Researcher: A leucine flanked by two glutamates marks this site on RelE, an archaeal addiction module toxin.

The target sequence is: MRNYEIKPYLKEILSKLSKKDKLMYERVLNKIEEIININDIEHYKNLRYDLKNKKRVHLGHFVLVFTYNKEVDAISFVDFGHHDEVYERDK

The starting minibinder is: LKKIISYLQQLEVLTKEMIATGDEKVFEKIKKVYAKTVKQAKKEEGKIDYRLLAHYSVRLYAGLDHQDWNGFLKHAIGFKKALKKIANQ

Folding the sequences together gives this model.
């Protein structure tokens, strides 16, 4: 199992989801569980074409964003939200 | 696995106390025991099915971070039960 962290911005989103949308909260936690166990983390697509270390995965119309530090084999989960909003704030 | 099970038992007791009292000193104790639990689980991770380990580690981390004590308690109990089953086989 890879070392991972959840950045403060995403922690706050998850805290709100745990209270207001438990179904989506569990979907995000299940995806995090999946990502930290995957062998080929580089298989995940970049959030933007020119962003090398910022990866994304879709949960329907929503996107979970994480970074991968290859040197220490560690994952940082950074953002979650509707794809329009996530791409807009990553500008 | 005995040390991890022991730490999870301590977390169960402390978390019940946290729910009952709201005492910040209890929260500090939970953080200390949780840190020991994580360290020990990392040492023994080869003895634990990695999907099981990931499932409970993510949910304990999240529960502690959000101070969701009912969720944290549920997952501490669940992980302890799962490890006892492994230890008995």
């Amino acid at each position: 199992m890879r070392n991972y962290e959840i950045k403060p911005y995403l922690k706050e989103i998850l805290s709100k989801l745990s209270k207001k949308d438990k179904l989506m909260y569990e979907r995000v936690l299940n995806k995090i569980e999946e990502i930290i166990n995957i062998n080929d983390i580089e298989h995940y697509k970049n959030l933007r074409y020119d962003l090398k270390n910022k990866k994304r995965v879709h949960l329907g119309h929503f996107v979970l964003v994480f970074t991968y530090n290859k040197e220490v084999d560690a994952i940082s989960f950074v953002d979650f939200g509707h794809h329009d909003e996530v791409y807009e704030r990553d500008k | 696995l005995k040390k991890i099970i022991s730490y999870l038992q301590q977390l169960e007791v402390l978390t019940k106390e946290m729910i009952a009292t709201g005492d910040e000193k209890v929260f500090e104790k939970i953080k200390k025991v949780y840190a020991k639990t994580v360290k020990q689980a990392k040492k023994e991770e080869g003895k634990i099915d990695y999907r099981l380990l990931a499932h409970y580690s993510v949910r304990l981390y999240a529960g502690l971070d959000h101070q969701d004590w009912n969720g944290f308690l549920k997952h501490a109990i669940g992980f302890k039960k799962a490890l006892k089953k492994i230890a008995n086989q």

Modeller: All structures and outcomes here are computed predictions, so real binding may differ. The binder meets the target mainly through its third helix. Every mutation is in the binder, and each variant is compared with the working design, the best so far.

Researcher: Would Arg59 to Glu be worth keeping?

Modeller: No, predicted binding declines. Arg59 forms salt bridges with target Glu26 and Glu33, hydrogen-bonds to Asn30 and rests on Leu29. The variant cannot be placed reliably, probably because its new acid repels those glutamates.

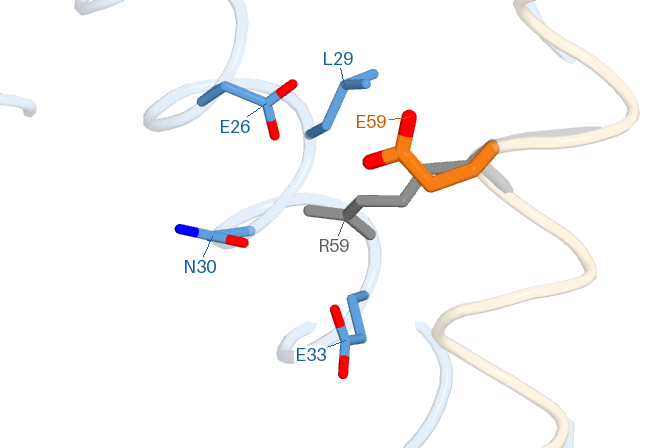
Arg59 to Glu laid onto the earlier pose, old side chain gray and new orange, with target Glu26, Leu29, Asn30 and Glu33 in blue. Dashes in these pictures mark polar contacts in a single prediction; the discussion ignores those that don't recur across predictions.

Researcher: Would Arg51 to His outcompete the working design?

Modeller: Plausibly not; they look evenly matched in prediction. Either side chain only grazes target Glu33 and Asn37, so little seems to be at stake.

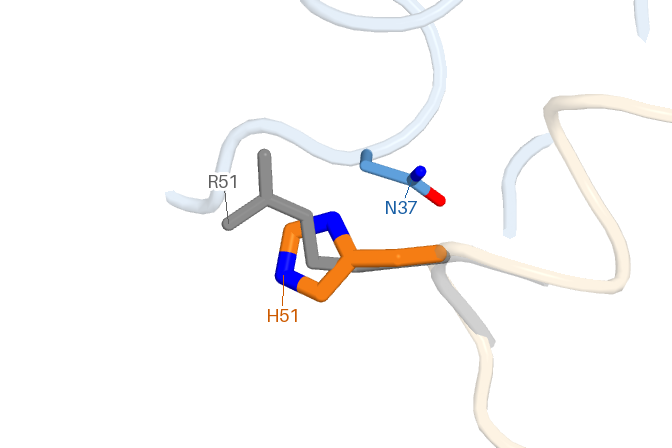
Arg51 to His, with target Asn37.

Researcher: Does combining Ser57 to Phe, Val58 to Asn and His66 to Gln gain or lose affinity?

Modeller: It loses predicted affinity, and no dependable pose emerges. Val58 normally nestles against target Tyr4, Leu29 and Ile32, where a polar amide may fit poorly, though the other mutations could share the blame.

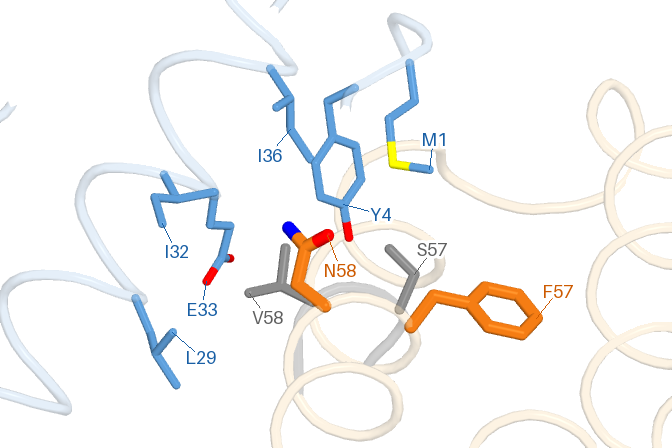
Val58 to Asn and Ser57 to Phe laid onto the earlier pose, with target Met1, Tyr4, Leu29 and Ile32.

Researcher: Would His66 to Ile with Lys84 to Glu leave binding unaffected?

Modeller: No, predicted binding rises, and both are carried forward. Like histidine, Ile66 lies against target Leu14, Ser15 and Tyr25, a largely hydrophobic patch that may suit it better. Position 84, on the fourth helix, makes no lasting target contact, but the two effects cannot be separated.

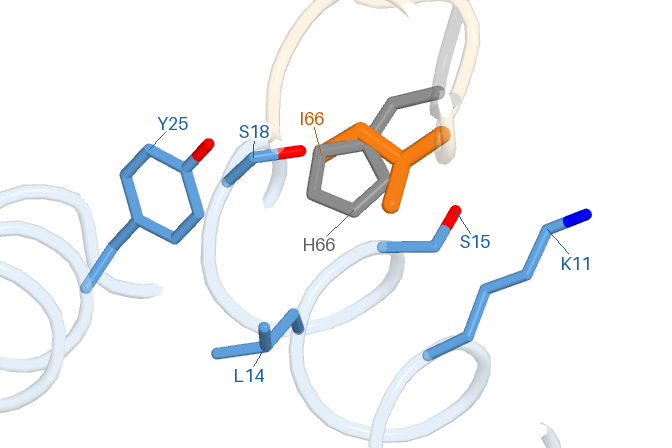
His66 to Ile, with target Leu14, Ser15 and Tyr25.

Researcher: Should Ala54 to Glu with Asp68 to Lys bind worse than the working design?

Modeller: Yes, far worse in prediction, with no reliable placement. Ala54 sits near target Met1, Glu33 and Asn37, and the binder's loop residue Asp68 near target Lys22. Each mutation may therefore bring like charges together.

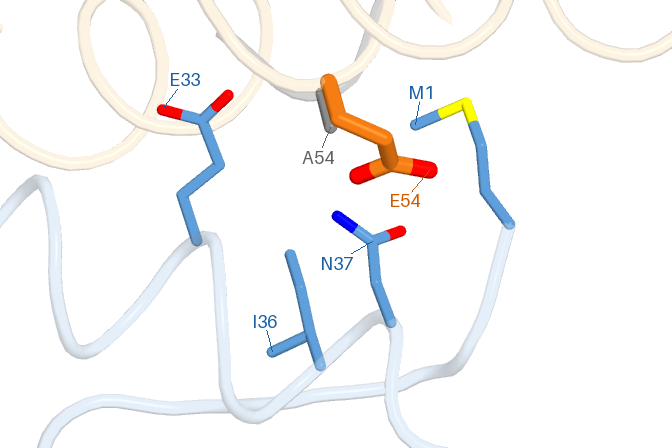
Ala54 to Glu, with target Met1, Glu33, Ile36 and Asn37.

Researcher: Is binding better or worse after His55 to Lys and Ala62 to Leu?

Modeller: Worse, by the prediction. Lys55 settles against target Glu33, and Leu62 reaches target Ile6, Leu14 and Tyr25, but binder positions 58 and 62 both lose target Leu29. The bulkier leucine may disturb how the helix sits.

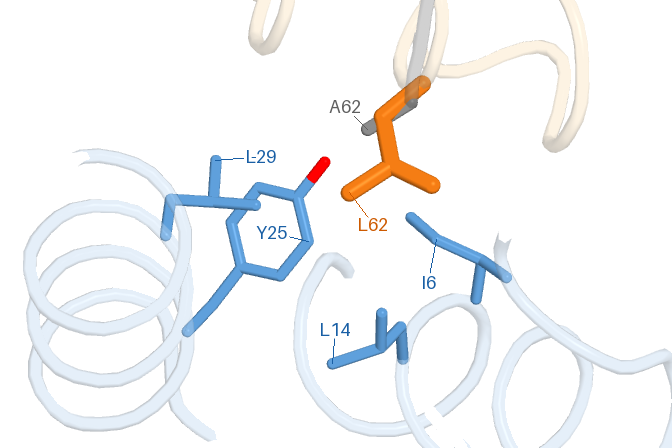
Ala62 to Leu, with target Ile6, Leu14, Tyr25 and Leu29.

Researcher: Is Asp65 to Ala worth adopting?

Modeller: Yes, predicted binding improves greatly, and it joins the working design. Alanine still touches target Lys11 but gives up aspartate's salt bridge and backbone hydrogen bond to it. The contacts do not explain the gain; perhaps stripping water from the acid costs more than the bridge repays.

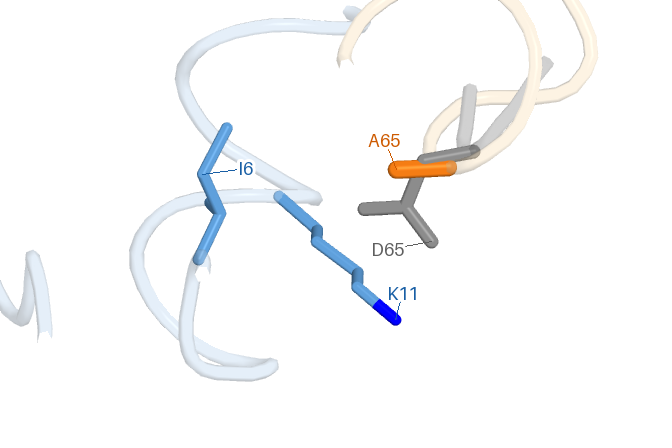
Asp65 to Ala, with target Ile6 and Lys11.

Researcher: Would a variant with Glu12 to Ile, Ala62 to Leu and Ala65 to Glu outcompete that design?

Modeller: No, it is expected to lose. Glu65 restores the salt bridge to target Lys11, while position 12 stays out of the interface. Binder Val58 loses target Leu29, as it does in the other Leu62 variant, and binder Tyr61 loses its hydrogen bond to target Ile6. Bulk at 62, acid at 65 or both may be responsible.

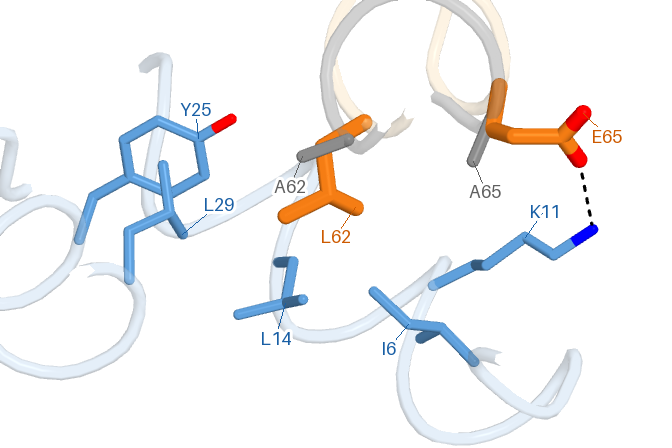
Ala62 to Leu and Ala65 to Glu, with target Lys11, Leu14 and Leu29.

Researcher: What happens to affinity with Tyr50 to Glu, His55 to Leu and Arg59 to Lys?

Modeller: Predicted affinity falls sharply. Glu50 only skims the target, and Leu55 leans on target Glu33. Lys59 keeps target Glu26 and Leu29 but loses the bonds to Glu33 and Asn30, suggesting that a single amine cannot replace arginine's broad guanidinium group. That mutation is not isolated here, however.

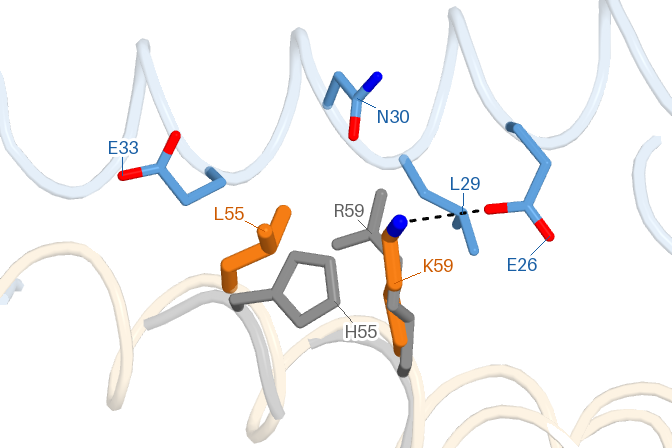
Arg59 to Lys and His55 to Leu, with target Glu26, Asn30 and Glu33.

Researcher: Is it true that Tyr50 to Phe leaves binding unaffected?

Modeller: Yes, predicted binding is essentially unchanged. In the working design, Tyr50 merely brushes target Asn37. Phenylalanine makes no lasting contact, so the hydroxyl seems to add little.

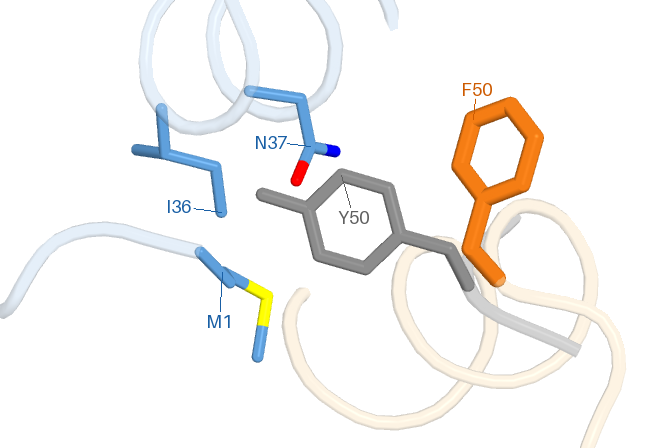
Tyr50 to Phe, with target Met1, Ile36 and Asn37.

Researcher: Should Arg51 to Tyr with Arg59 to Leu bind worse?

Modeller: Yes, it is predicted to bind far worse. Position 51 stays marginal, while Leu59 loses arginine's salt bridges and hydrogen bond and scarcely reaches target Leu29. Leaving the target's acidic patch without that partner is the likelier cause.

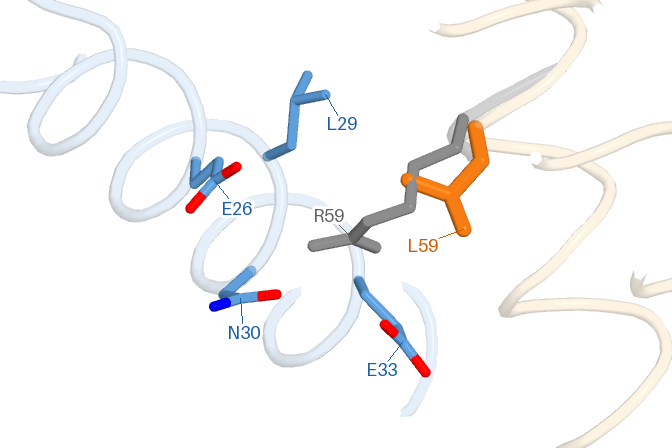
Arg59 to Leu, with target Glu26, Leu29, Asn30 and Glu33.

Researcher: Would the binder do better or worse after Tyr50 to Lys?

Modeller: Better in prediction, so Lys50 is kept. A glancing contact with target Asn37 becomes a hydrogen bond involving the backbone. Elsewhere, binder Lys42 bonds to target Asn3, and binder Ser57 engages target Met1 and Tyr4, suggesting that this end of the helix sits more snugly.

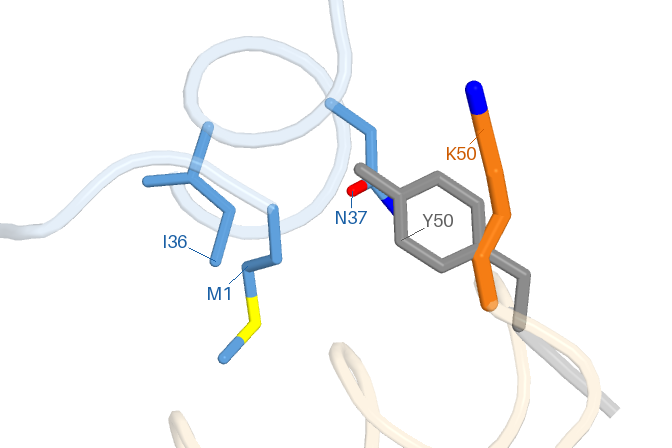
Tyr50 to Lys, with target Met1, Ile36 and Asn37.

Researcher: Would Val58 to Met with Tyr61 to Ile be worth keeping?

Modeller: No, modelled binding declines steeply. Met58 retains much of valine's packing but loses a backbone hydrogen bond to target Tyr4. Tyr61 spans the target strand at Tyr4, Glu5 and Ile6, whereas Ile61 reaches only Tyr4. A flat ring probably covers that strand better, though either mutation could contribute.

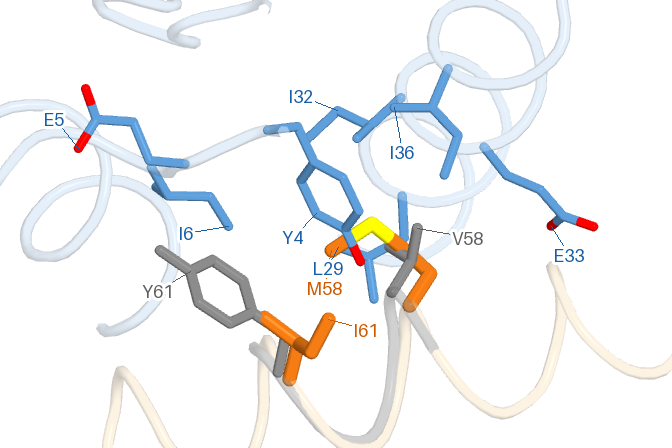
Val58 to Met and Tyr61 to Ile, with target Tyr4, Glu5, Ile6, Leu29 and Ile32.

Researcher: Do Arg51 to Asn, Ser57 to Asn and Ala65 to Lys together gain or lose affinity?

Modeller: They gain predicted affinity, and all three are carried forward. Asn51 remains peripheral, Asn57 touches target Met1 and hydrogen-bonds to Tyr4 as serine does, and Lys65 rests against target Lys11 as alanine does. Some contacts even disappear, including binder Val58's with target Tyr4, so the gain is unexplained.

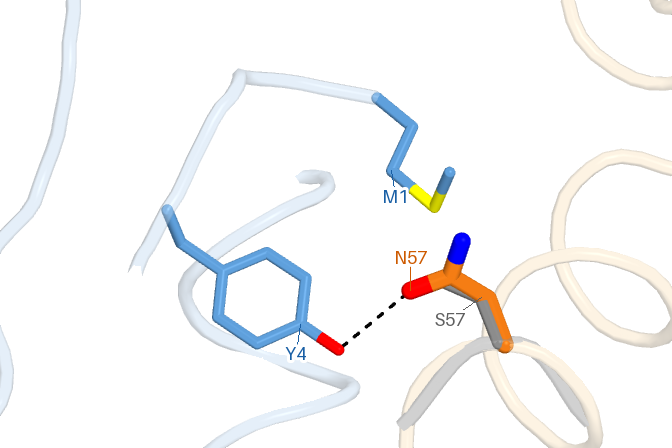
Ser57 to Asn, with target Met1 and Tyr4.

Researcher: Would Asn57 to Phe leave binding as it is?

Modeller: No, predicted binding drops. The ring still meets target Met1 but cannot supply asparagine's hydrogen bond to target Tyr4. Binder Lys50 and Leu53 also lose contacts, so a small polar residue seems to fit better.

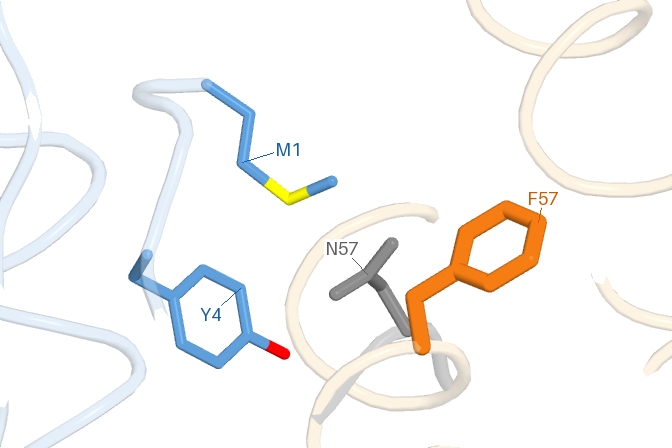
Asn57 to Phe, with target Met1 and Tyr4.

Researcher: Should Tyr61 to Phe bind worse than the working design?

Modeller: No, it is expected to bind about the same, and tyrosine stays. Phenylalanine loses the hydrogen bond to the backbone of target Ile6 yet still covers Tyr4, Glu5 and Ile6. The ring appears to matter more than the hydroxyl.

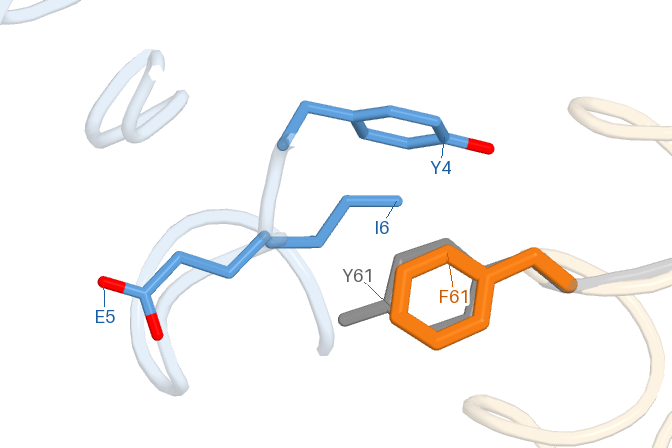
Tyr61 to Phe, with target Tyr4, Glu5 and Ile6.

Researcher: Is binding better or worse after Arg59 to Leu, Lys65 to Gly and Ile66 to Val?

Modeller: Worse, according to the prediction. Val66 keeps isoleucine's contacts, but Leu59 again forfeits the bridges to target Glu26 and Glu33. Gly65 hardly reaches target Lys11 and may also loosen the helix.

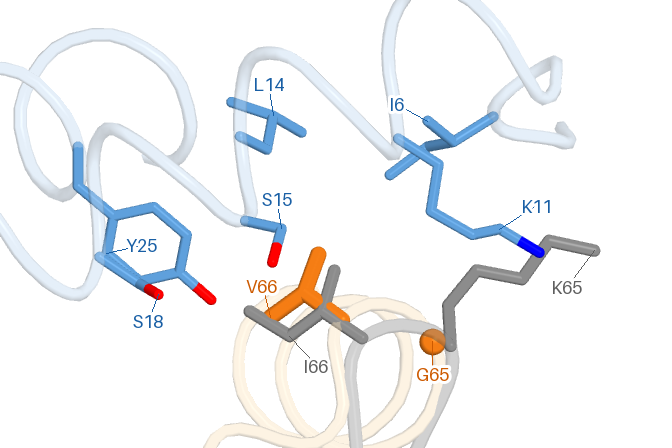
Ile66 to Val and Lys65 to Gly, with target Lys11, Leu14, Ser15 and Tyr25.

Researcher: Which design comes out best overall?

Modeller: The one carrying Lys50, Asn51, Asn57, Lys65, Ile66 and Glu84. It is predicted to bind far better than the start, with a confidently modelled interface.

Its sequence is: LKKIISYLQQLEVLTKEMIATGDEKVFEKIKKVYAKTVKQAKKEEGKIDKNLLAHYNVRLYAGLKIQDWNGFLKHAIGFKKALEKIANQ

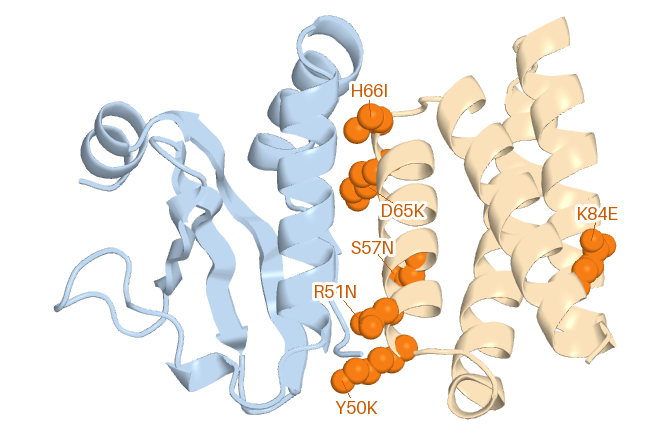
The final complex, target pale blue and binder pale orange, with side chains that differ from the start as orange spheres.

Researcher: What does this target want from a binder?

Modeller: The predictions favor a helix with arginine at 59, bridging target Glu26 and Glu33, and compact Val58 and Ala62 against target Leu29. They favor an aromatic ring at 61 along the target strand and an aliphatic side chain at 66 against target Leu14 and Tyr25. A small hydrogen-bonding residue suits 57, and lysine suits 50.

They disfavor acid at 59, phenylalanine at 57, and acid at 65, where alanine or lysine features in the better designs despite making no salt bridge. Acid at 54, a polar residue at 58 and bulk at 62 also look best avoided. That evidence, like the preference at 66, comes from combined mutations and is less certain.